A binder at this site on bacterial holo-[acyl-carrier-protein] synthase faced a mixed chemical problem. The surface was largely helical, with greasy and aromatic side chains interspersed among charges and short loops, so covering it meant burying hydrocarbon while still satisfying polar groups. The binder was a nanobody, mutated in successive steps, and each mutant was compared with the running best. All structures and binding outcomes came from computational prediction, and none was measured experimentally.

Target sequence: MRIGCDIVQVSKFEEKIHCKEYLLVRIFTEHELASSYSSASLAGRFALKEAVMKALGISAGNWLTIEVVNKPNGKPYCKFLSQEIQHSILGQDVSISHDGDYAMAVSTFILKESYDSQ

Starting nanobody: QVQLVETGGGLVQAGGSLRLSCAASGNLSSIDVMGWFRQAPGKQRELVAAIRNSGSTYYADSVKGRFTISRDNTKGSVYLQMNSLKPEDTAVYYCAAIDSSKELDDSAYWGRGTQVTVSS

The two are predicted to dock like this:
């Protein structure tokens, strides 16, 4: 089982996006941007991508290889552009929480033994 | 190492159309996203449309259904077809290329911009 977490200060994320709006297309896929999330929600989804990268050992800078979508019940889950990674995942659970000026995300994955082998 | 040149701006009456072109040159091997931004006087620069190497596109709500971004894979050129133009679309339009190999905070190359003016 793999786990990763991350915390993002919402106001700092919002200021960065306000000053350098091109970062939206560097971090988020077109489907994520089209979903009309608030900047606070985008900060949480950024935190989730960071948490996923830590859990799965995905190199820094690869935010676009992870797409955060909502299940019909509104719960987030992650899709992966890499077929190797997507095929390796037996199960995932992720969560985003906001409190005050902070967003926190946690991700857990159950992987096939061939992916986890030493 | 990327140079971007916008063309196709100008003066047009409301309801008219323009087509912006962006010619990219230099080392494009790390460019994953190209897009169009605009800045009206006294306003911050805003994202208008983007296109990825995969062909996937994004449009701001204010331009959906009126603007179309496209890419010529053989030339490395990006285009913005702007239809049903409104006075509110008046701005300087900038082409941008996003370099996936650069630090997050400094990952964009910019053109010098082209003026679009929509008169009533």
């Amino acid at each position: 089982m793999r786990i990763g977490c991350d915390i993002v200060q919402v106001s700092k994320f919002e200021e960065k996006i306000h000053c350098k709006e091109y970062l939206l297309v560097r971090i988020f896929t077109e489907h994520e941007l089209a979903s009309s999330y608030s900047s606070a929600s985008l900060a949480g989804r950024f935190a989730l991508k960071e948490a996923v990268m830590k859990a799965l050992g995905i190199s820094a800078g690869n935010w676009l290889t992870i797409e955060v979508v909502n299940k019909p019940n509104g719960k987030p889950y992650c899709k992966f552009l890499s077929q190797e990674i997507q095929h390796s995942i037996l199960g995932q659970d992720v969560s985003i929480s906001h409190d005050g000026d902070y967003a926190m995300a946690v991700s857990t994955f159950i992987l096939k033994e061939s992916y986890d082998s030493q | 190492q990327v140079q971007l040149v916008e063309t196709g701006g100008g003066l047009v009456q409301a309801g008219g159309s323009l087509r912006l072109s962006c010619a990219a040159s230099g080392n494009l091997s790390s460019i994953d996203v190209m897009g169009w931004f605009r800045q009206a006087p006294g306003k911050q620069r805003e994202l208008v449309a983007a296109i990825r190497n995969s062909g996937s596109t994004y449009y701001a709500d204010s331009v959906k259904g009126r603007f179309t971004i496209s890419r010529d894979n053989t030339k490395g050129s990006v285009y913005l077809q702007m239809n049903s133009l409104k006075p509110e679309d008046t701005a300087v339009y900038y082409c941008a290329a996003i370099d996936s190999s650069k630090e997050l905070d400094d990952s964009a190359y910019w053109g010098r911009g082209t003026q679009v003016t929509v008169s009533s």

Residues were numbered sequentially along each chain, not by an antibody scheme. In the starting model, the nanobody's CDR3 loop lay along the target stretch from K16 to I27, CDR2 reached the region around target E30, and framework residues met target H18, E21 and Y22.

## Mutant 1: Y58D+D99G

Y58D+D99G was predicted to impair binding severely and was not kept. In CDR2, Y58 had rested against target E30 and L33, while D99 in CDR3 only grazed target R26. The mutant could not be placed reliably on the target. A carboxylate near E30 may have been repelled, or glycine may have loosened CDR3.

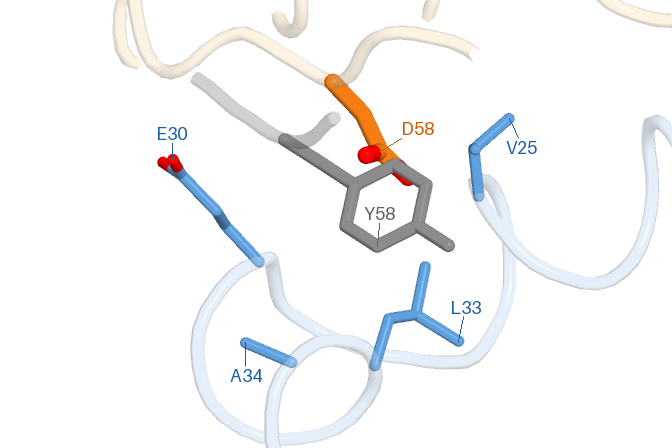
Y58D is shown with target V25, E30, L33 and A34, with the old side chain gray, the new one orange and target residues blue. Throughout, dashed lines are the polar contacts of just the one model drawn; the text counts only contacts that most of the models share.

## Mutant 2: D105E

D105E left predicted binding essentially unchanged, and the starting design remained the running best. Like aspartate, the CDR3 glutamate formed a salt bridge with target K16 and backbone hydrogen bonds to target K20 and Y22. Its longer chain also leaned against K16 and K20, while binder I98 lost touch with target V25. The extra methylene seemed to be tolerated without net benefit.

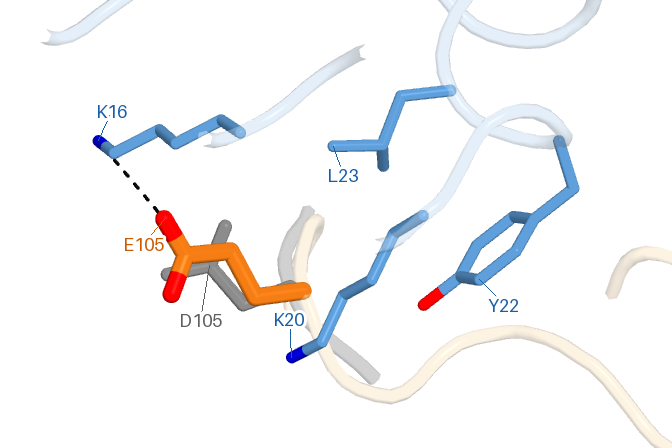
D105E is shown with target K16, K20, Y22 and L23.

## Mutant 3: S101G+S107L

The S101G+S107L mutant was predicted to bind worse and was set aside. In CDR3, S101 had made no lasting contact, whereas S107 lay against target R26. No dependable model of the complex emerged. Leucine may have crowded the space beside R26, although added flexibility from glycine could also have contributed.

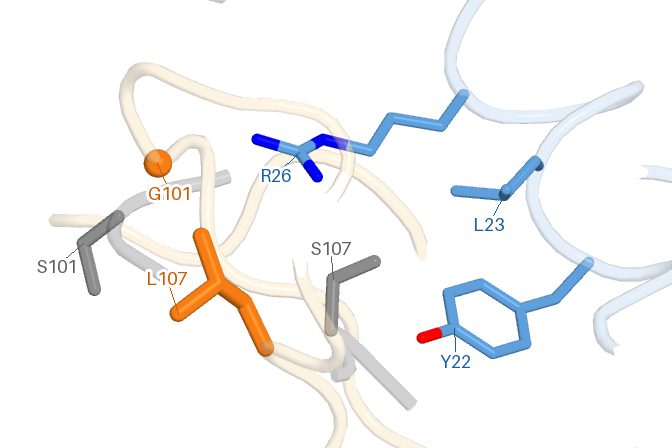
S107L and S101G are shown with target Y22, L23 and R26.

## Mutant 4: D105Y

With D105Y the modelled interface improved, and this mutant became the running best. Tyrosine gave up the salt bridge to target K16, but lay against K16 and L23 and preserved the backbone hydrogen bonds to target K20 and Y22. Nearby, binder L104 reached target F46, and binder S107 gained a backbone hydrogen bond to Y22. Broader nonpolar contact apparently compensated for the lost charge pair.

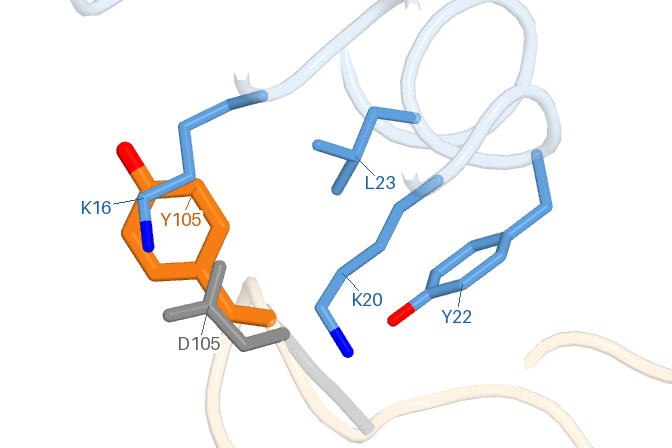
D105Y is shown with target K16, K20, Y22 and L23.

## Mutant 5: K102L

K102L was predicted to bind far worse and was discarded. This CDR3 lysine had engaged target R26 through a backbone hydrogen bond, which leucine could in principle also make. The mutant's position on the target was nevertheless uncertain, and the contacts did not explain why.

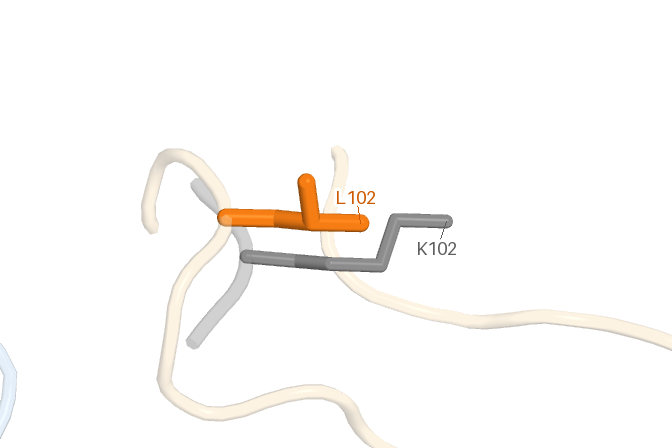
K102L is shown, with no target residue near enough to be drawn.

## Mutant 6: D99Y+A108M

The modelled interface deteriorated sharply with D99Y+A108M, leaving the running best in place. Binder D99 had only brushed target R26, and A108 had sat against target Y22. Both CDR3 side chains grew, and no credible complex was obtained. Methionine may have been too large beside Y22, but its effect could not be separated from that of the new tyrosine.

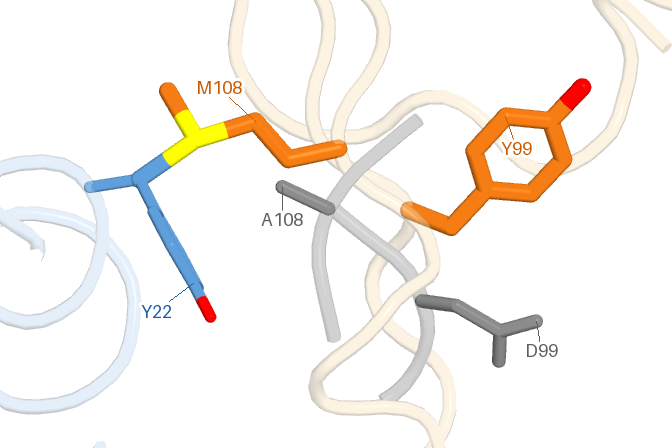
A108M and D99Y are shown with target Y22.

## Mutant 7: D32T

D32T was predicted to impair binding and was not retained. The CDR1 aspartate had made marginal contact with target L64, and threonine made no consistent contact. Binder Y58 shifted from target E30 toward V25, binder L47 gained contact and a backbone hydrogen bond with target E21, and binder D106 lost its backbone hydrogen bond to target Y22. The cost may therefore have been indirect.

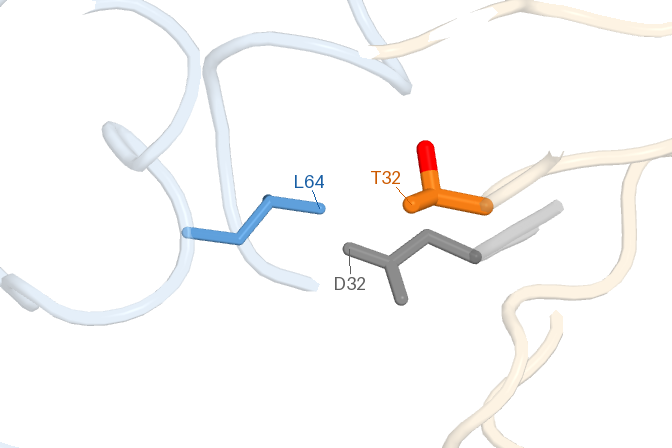
D32T is shown with target L64.

## Mutant 8: Y58F+D106L

Y58F+D106L was predicted to bind much worse and was dropped. Binder Y58 had contacted target E30 and L33, and D106 had made a backbone hydrogen bond to target Y22. The mutant had no well-defined binding mode. Phenylalanine removed only a hydroxyl, whereas leucine replaced a charge and might have reshaped CDR3, but neither mutation was tested alone.

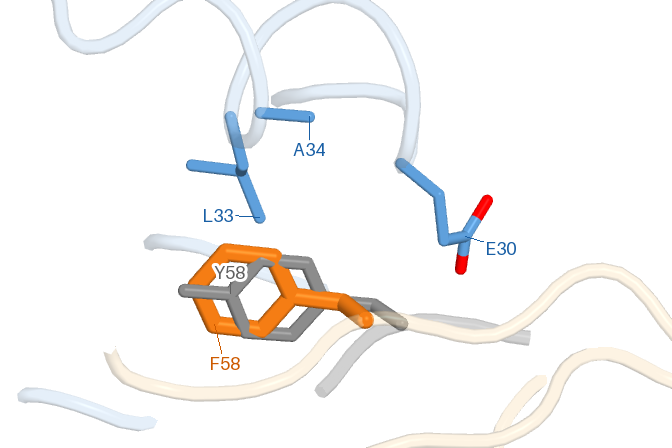
Y58F is shown with target E30, L33 and A34.

## Mutant 9: Y105K

Y105K caused a large deterioration of the modelled interface and was rejected. The tyrosine had covered target K16 and L23, and with lysine the nanobody could not be positioned with confidence. Since aspartate, glutamate and tyrosine had all been accommodated here, a positive charge facing target K16 and K20 was a plausible cause.

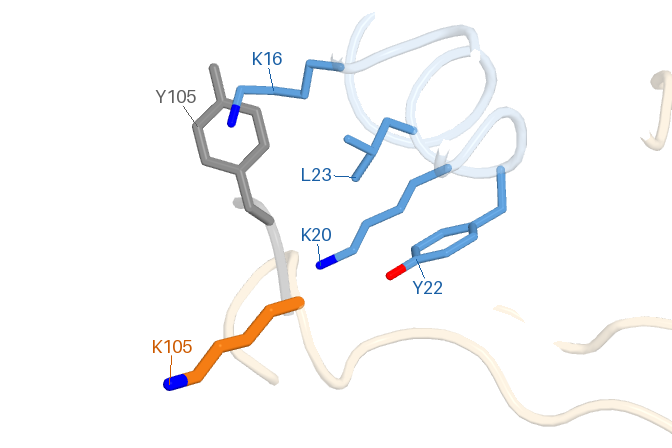
Y105K is shown with target K16, K20, Y22 and L23.

## Mutant 10: S107W

S107W was predicted to impair binding greatly, so the running best stood. The serine had made a backbone hydrogen bond to target Y22 and a hydrogen bond to target R26. Tryptophan yielded no trustworthy arrangement. Together with the earlier mutant containing S107L, this suggested a tight space suited to a small polar residue.

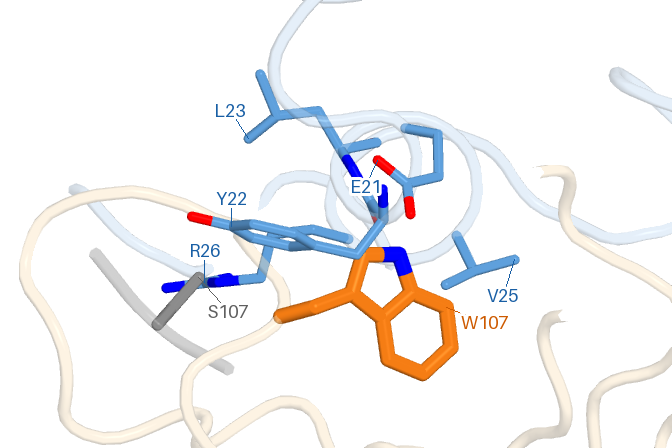
S107W is shown with target E21, Y22, L23, V25 and R26, the mutant being laid onto the earlier design's pose.

## Mutant 11: L104K+A108G

For L104K+A108G, predicted binding was far worse, and neither mutation was kept. Binder L104 had nestled among target L23, I27, F46 and W63, with R26 alongside, and A108 had touched target Y22. The complex was not reliably modelled. Lysine would bring a charge into a greasy hollow beside an arginine, while glycine would remove the methyl group facing Y22; either could have been costly.

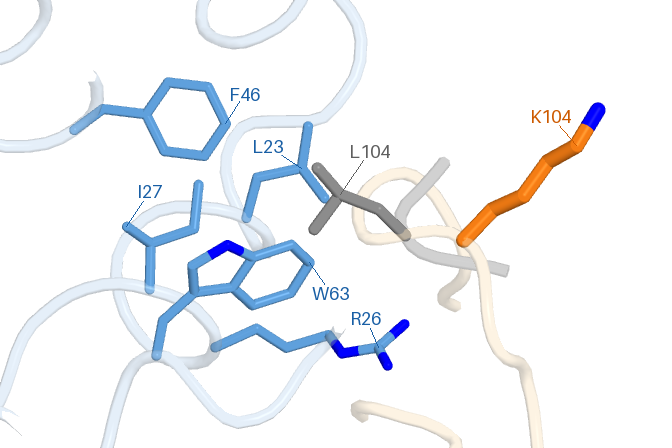
L104K is shown with target L23, R26, I27, F46 and W63.

## Mutant 12: S100A+L104F

The modelled interface deteriorated markedly with S100A+L104F, which was also discarded. Binder S100 had made a backbone hydrogen bond to target R26, and L104 had occupied the hydrophobic hollow. No secure placement was found. Phenylalanine kept the nonpolar character but may have been the wrong shape, although S100A could not be excluded as the cause.

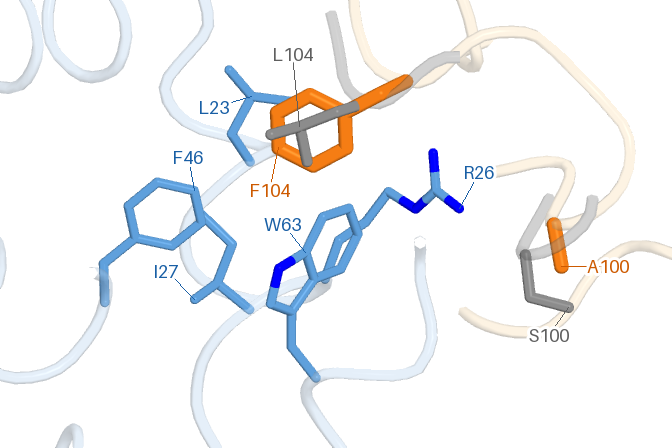
L104F and S100A are shown with target L23, R26, I27, F46 and W63.

## Mutant 13: R52Y+K102L

R52Y+K102L was predicted to improve binding and joined D105Y in the running best. In CDR2, R52 had formed a salt bridge with target E30, hydrogen-bonded to the backbone of V25 and F28, and touched L64. Tyrosine instead spread across target V25, F28, T29, E30 and L64, hydrogen-bonding to the backbone of F28 and E30. Binder L102 kept the backbone hydrogen bond to target R26. Elsewhere, binder L47 gained a backbone hydrogen bond to target E21, and binder Y58 lost contact with E30.

Because K102L alone had fared badly in the same background, the gain pointed to R52Y. Its ring probably suited this partly nonpolar patch better than arginine did.

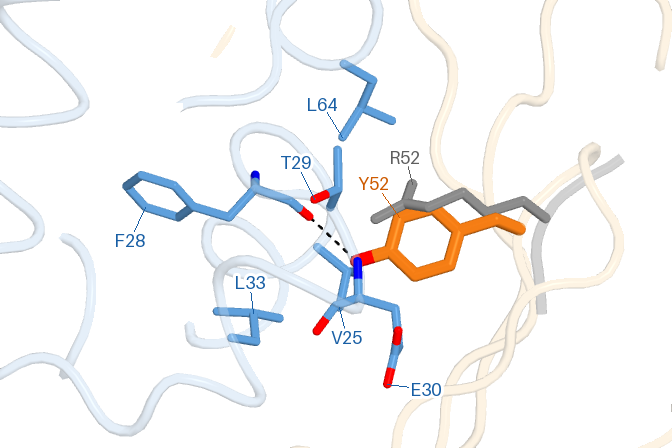
R52Y is shown with target V25, F28, T29, E30, L33 and L64.

## Mutant 14: L102Y+Y105K

The L102Y+Y105K mutant was predicted to bind worse and was not carried forward. Binder Y102 lay against target A60 and G61, and the backbone hydrogen bond to target R26 passed from this position to binder D99. Binder K105 merely skimmed target K20, losing tyrosine's contacts and backbone hydrogen bonds. Binder L104 withdrew from target I27 and F46, and Y52 from target F28. This was consistent with lysine again being unfavorable, though L102Y may have shared responsibility.

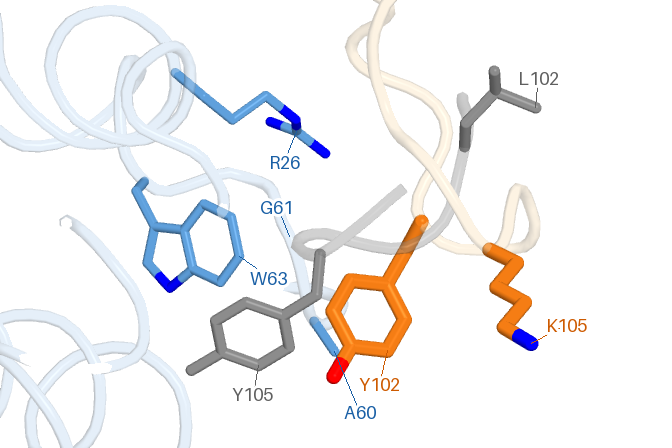
Y105K and L102Y are shown with target R26, A60, G61 and W63, the old binder being laid onto the new pose.

## Mutant 15: V33I+L104I

V33I+L104I was predicted to impair binding heavily and was abandoned. In CDR1, I33 kept valine's contact with target V25 and added L64. Binder I104 retained target L23, I27 and W63 and gained a backbone hydrogen bond to Y22, but no longer reached F46. Binder S56 gained a hydrogen bond to target E30, while Y52 lost target F28. Altered branching may have worsened the fit, but these modest changes did not account for so large an effect.

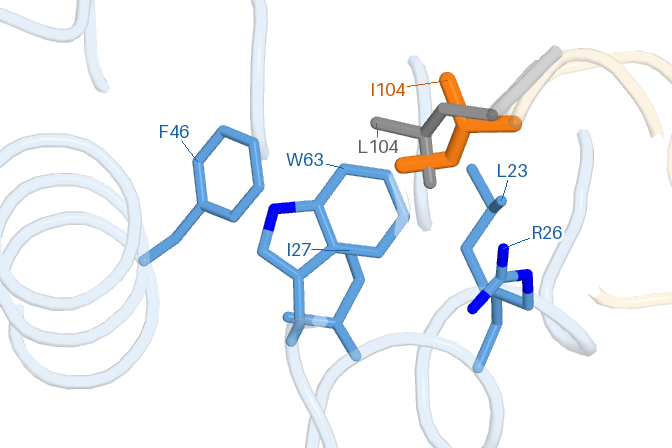
L104I is shown with target L23, R26, I27, F46 and W63.

## Mutant 16: S100R+Y105D

The modelled interface improved with S100R+Y105D, which became the running best. Binder R100 kept serine's backbone hydrogen bond to target R26. The restored D105 gave up contact with target L23 but regained the salt bridge to K16 and retained the backbone hydrogen bonds to K20 and Y22. Binder D32 also settled against target L64. Since tyrosine had earlier outperformed aspartate, the gain could have come from R100 or from the altered background.

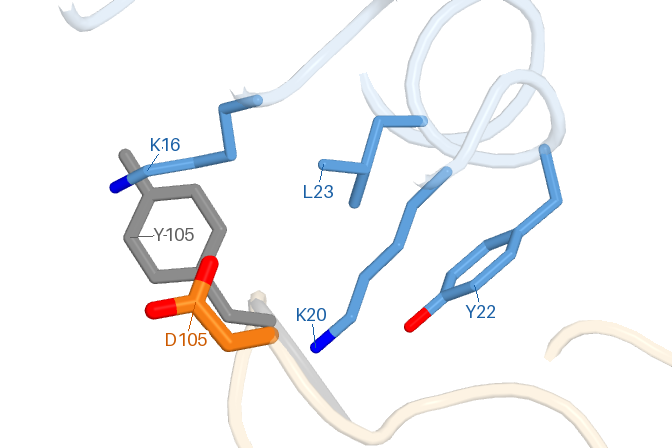
Y105D is shown with target K16, K20, Y22 and L23.

## Mutant 17: Y52I+R100H

Y52I+R100H was predicted to bind far worse and was not adopted. Binder R100 had made a backbone hydrogen bond to target R26, and Y52 had covered the patch around target F28. The mutant's pose remained unresolved. Isoleucine lacked the reach and side-chain hydrogen bonding of both tyrosine and arginine, a likely liability, although histidine may also have contributed.

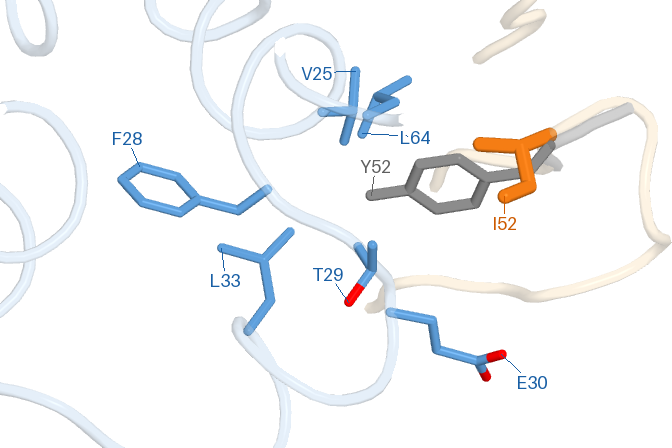
Y52I is shown with target V25, F28, T29, E30, L33 and L64.

## The resulting design

The best design overall was mutant 16, which differed from the start by R52Y+S100R+K102L. Its interface was modelled with confidence, and it was predicted to bind far better than the starting nanobody.

Final sequence: QVQLVETGGGLVQAGGSLRLSCAASGNLSSIDVMGWFRQAPGKQRELVAAIYNSGSTYYADSVKGRFTISRDNTKGSVYLQMNSLKPEDTAVYYCAAIDRSLELDDSAYWGRGTQVTVSS

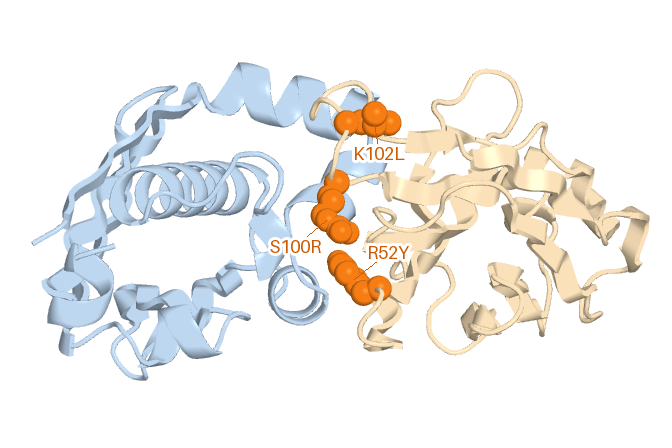
The whole final complex is shown with the target pale blue, the binder pale orange and side chains that differ from the start as orange spheres.

The predictions favored a binder that held the target in two regions. In CDR2, they favored tyrosine at 52, combining broad contact from target V25 to E30 with hydrogen bonds to the target backbone, supported by binder Y58 against target L33. In CDR3, they favored leucine at 104 among target L23, I27 and W63, and a small polar serine at 107 beside target R26. Position 105 accepted an acid or tyrosine facing target K16, with the preference apparently depending on context. Backbone hydrogen bonds from binder 100, 102 and 105 to 107 secured the loop to target R26, K20 and Y22, while binder F37, I98, A108 and W110 surrounded target Y22.

The predictions disfavored lysine at binder 105, bulk at 107 and threonine at 32. Every mutant altering binder 58, 99, 104 or 108 also fared badly, though always with a second mutation present. Leucine at 102 was tolerated only in designs that also carried Y52.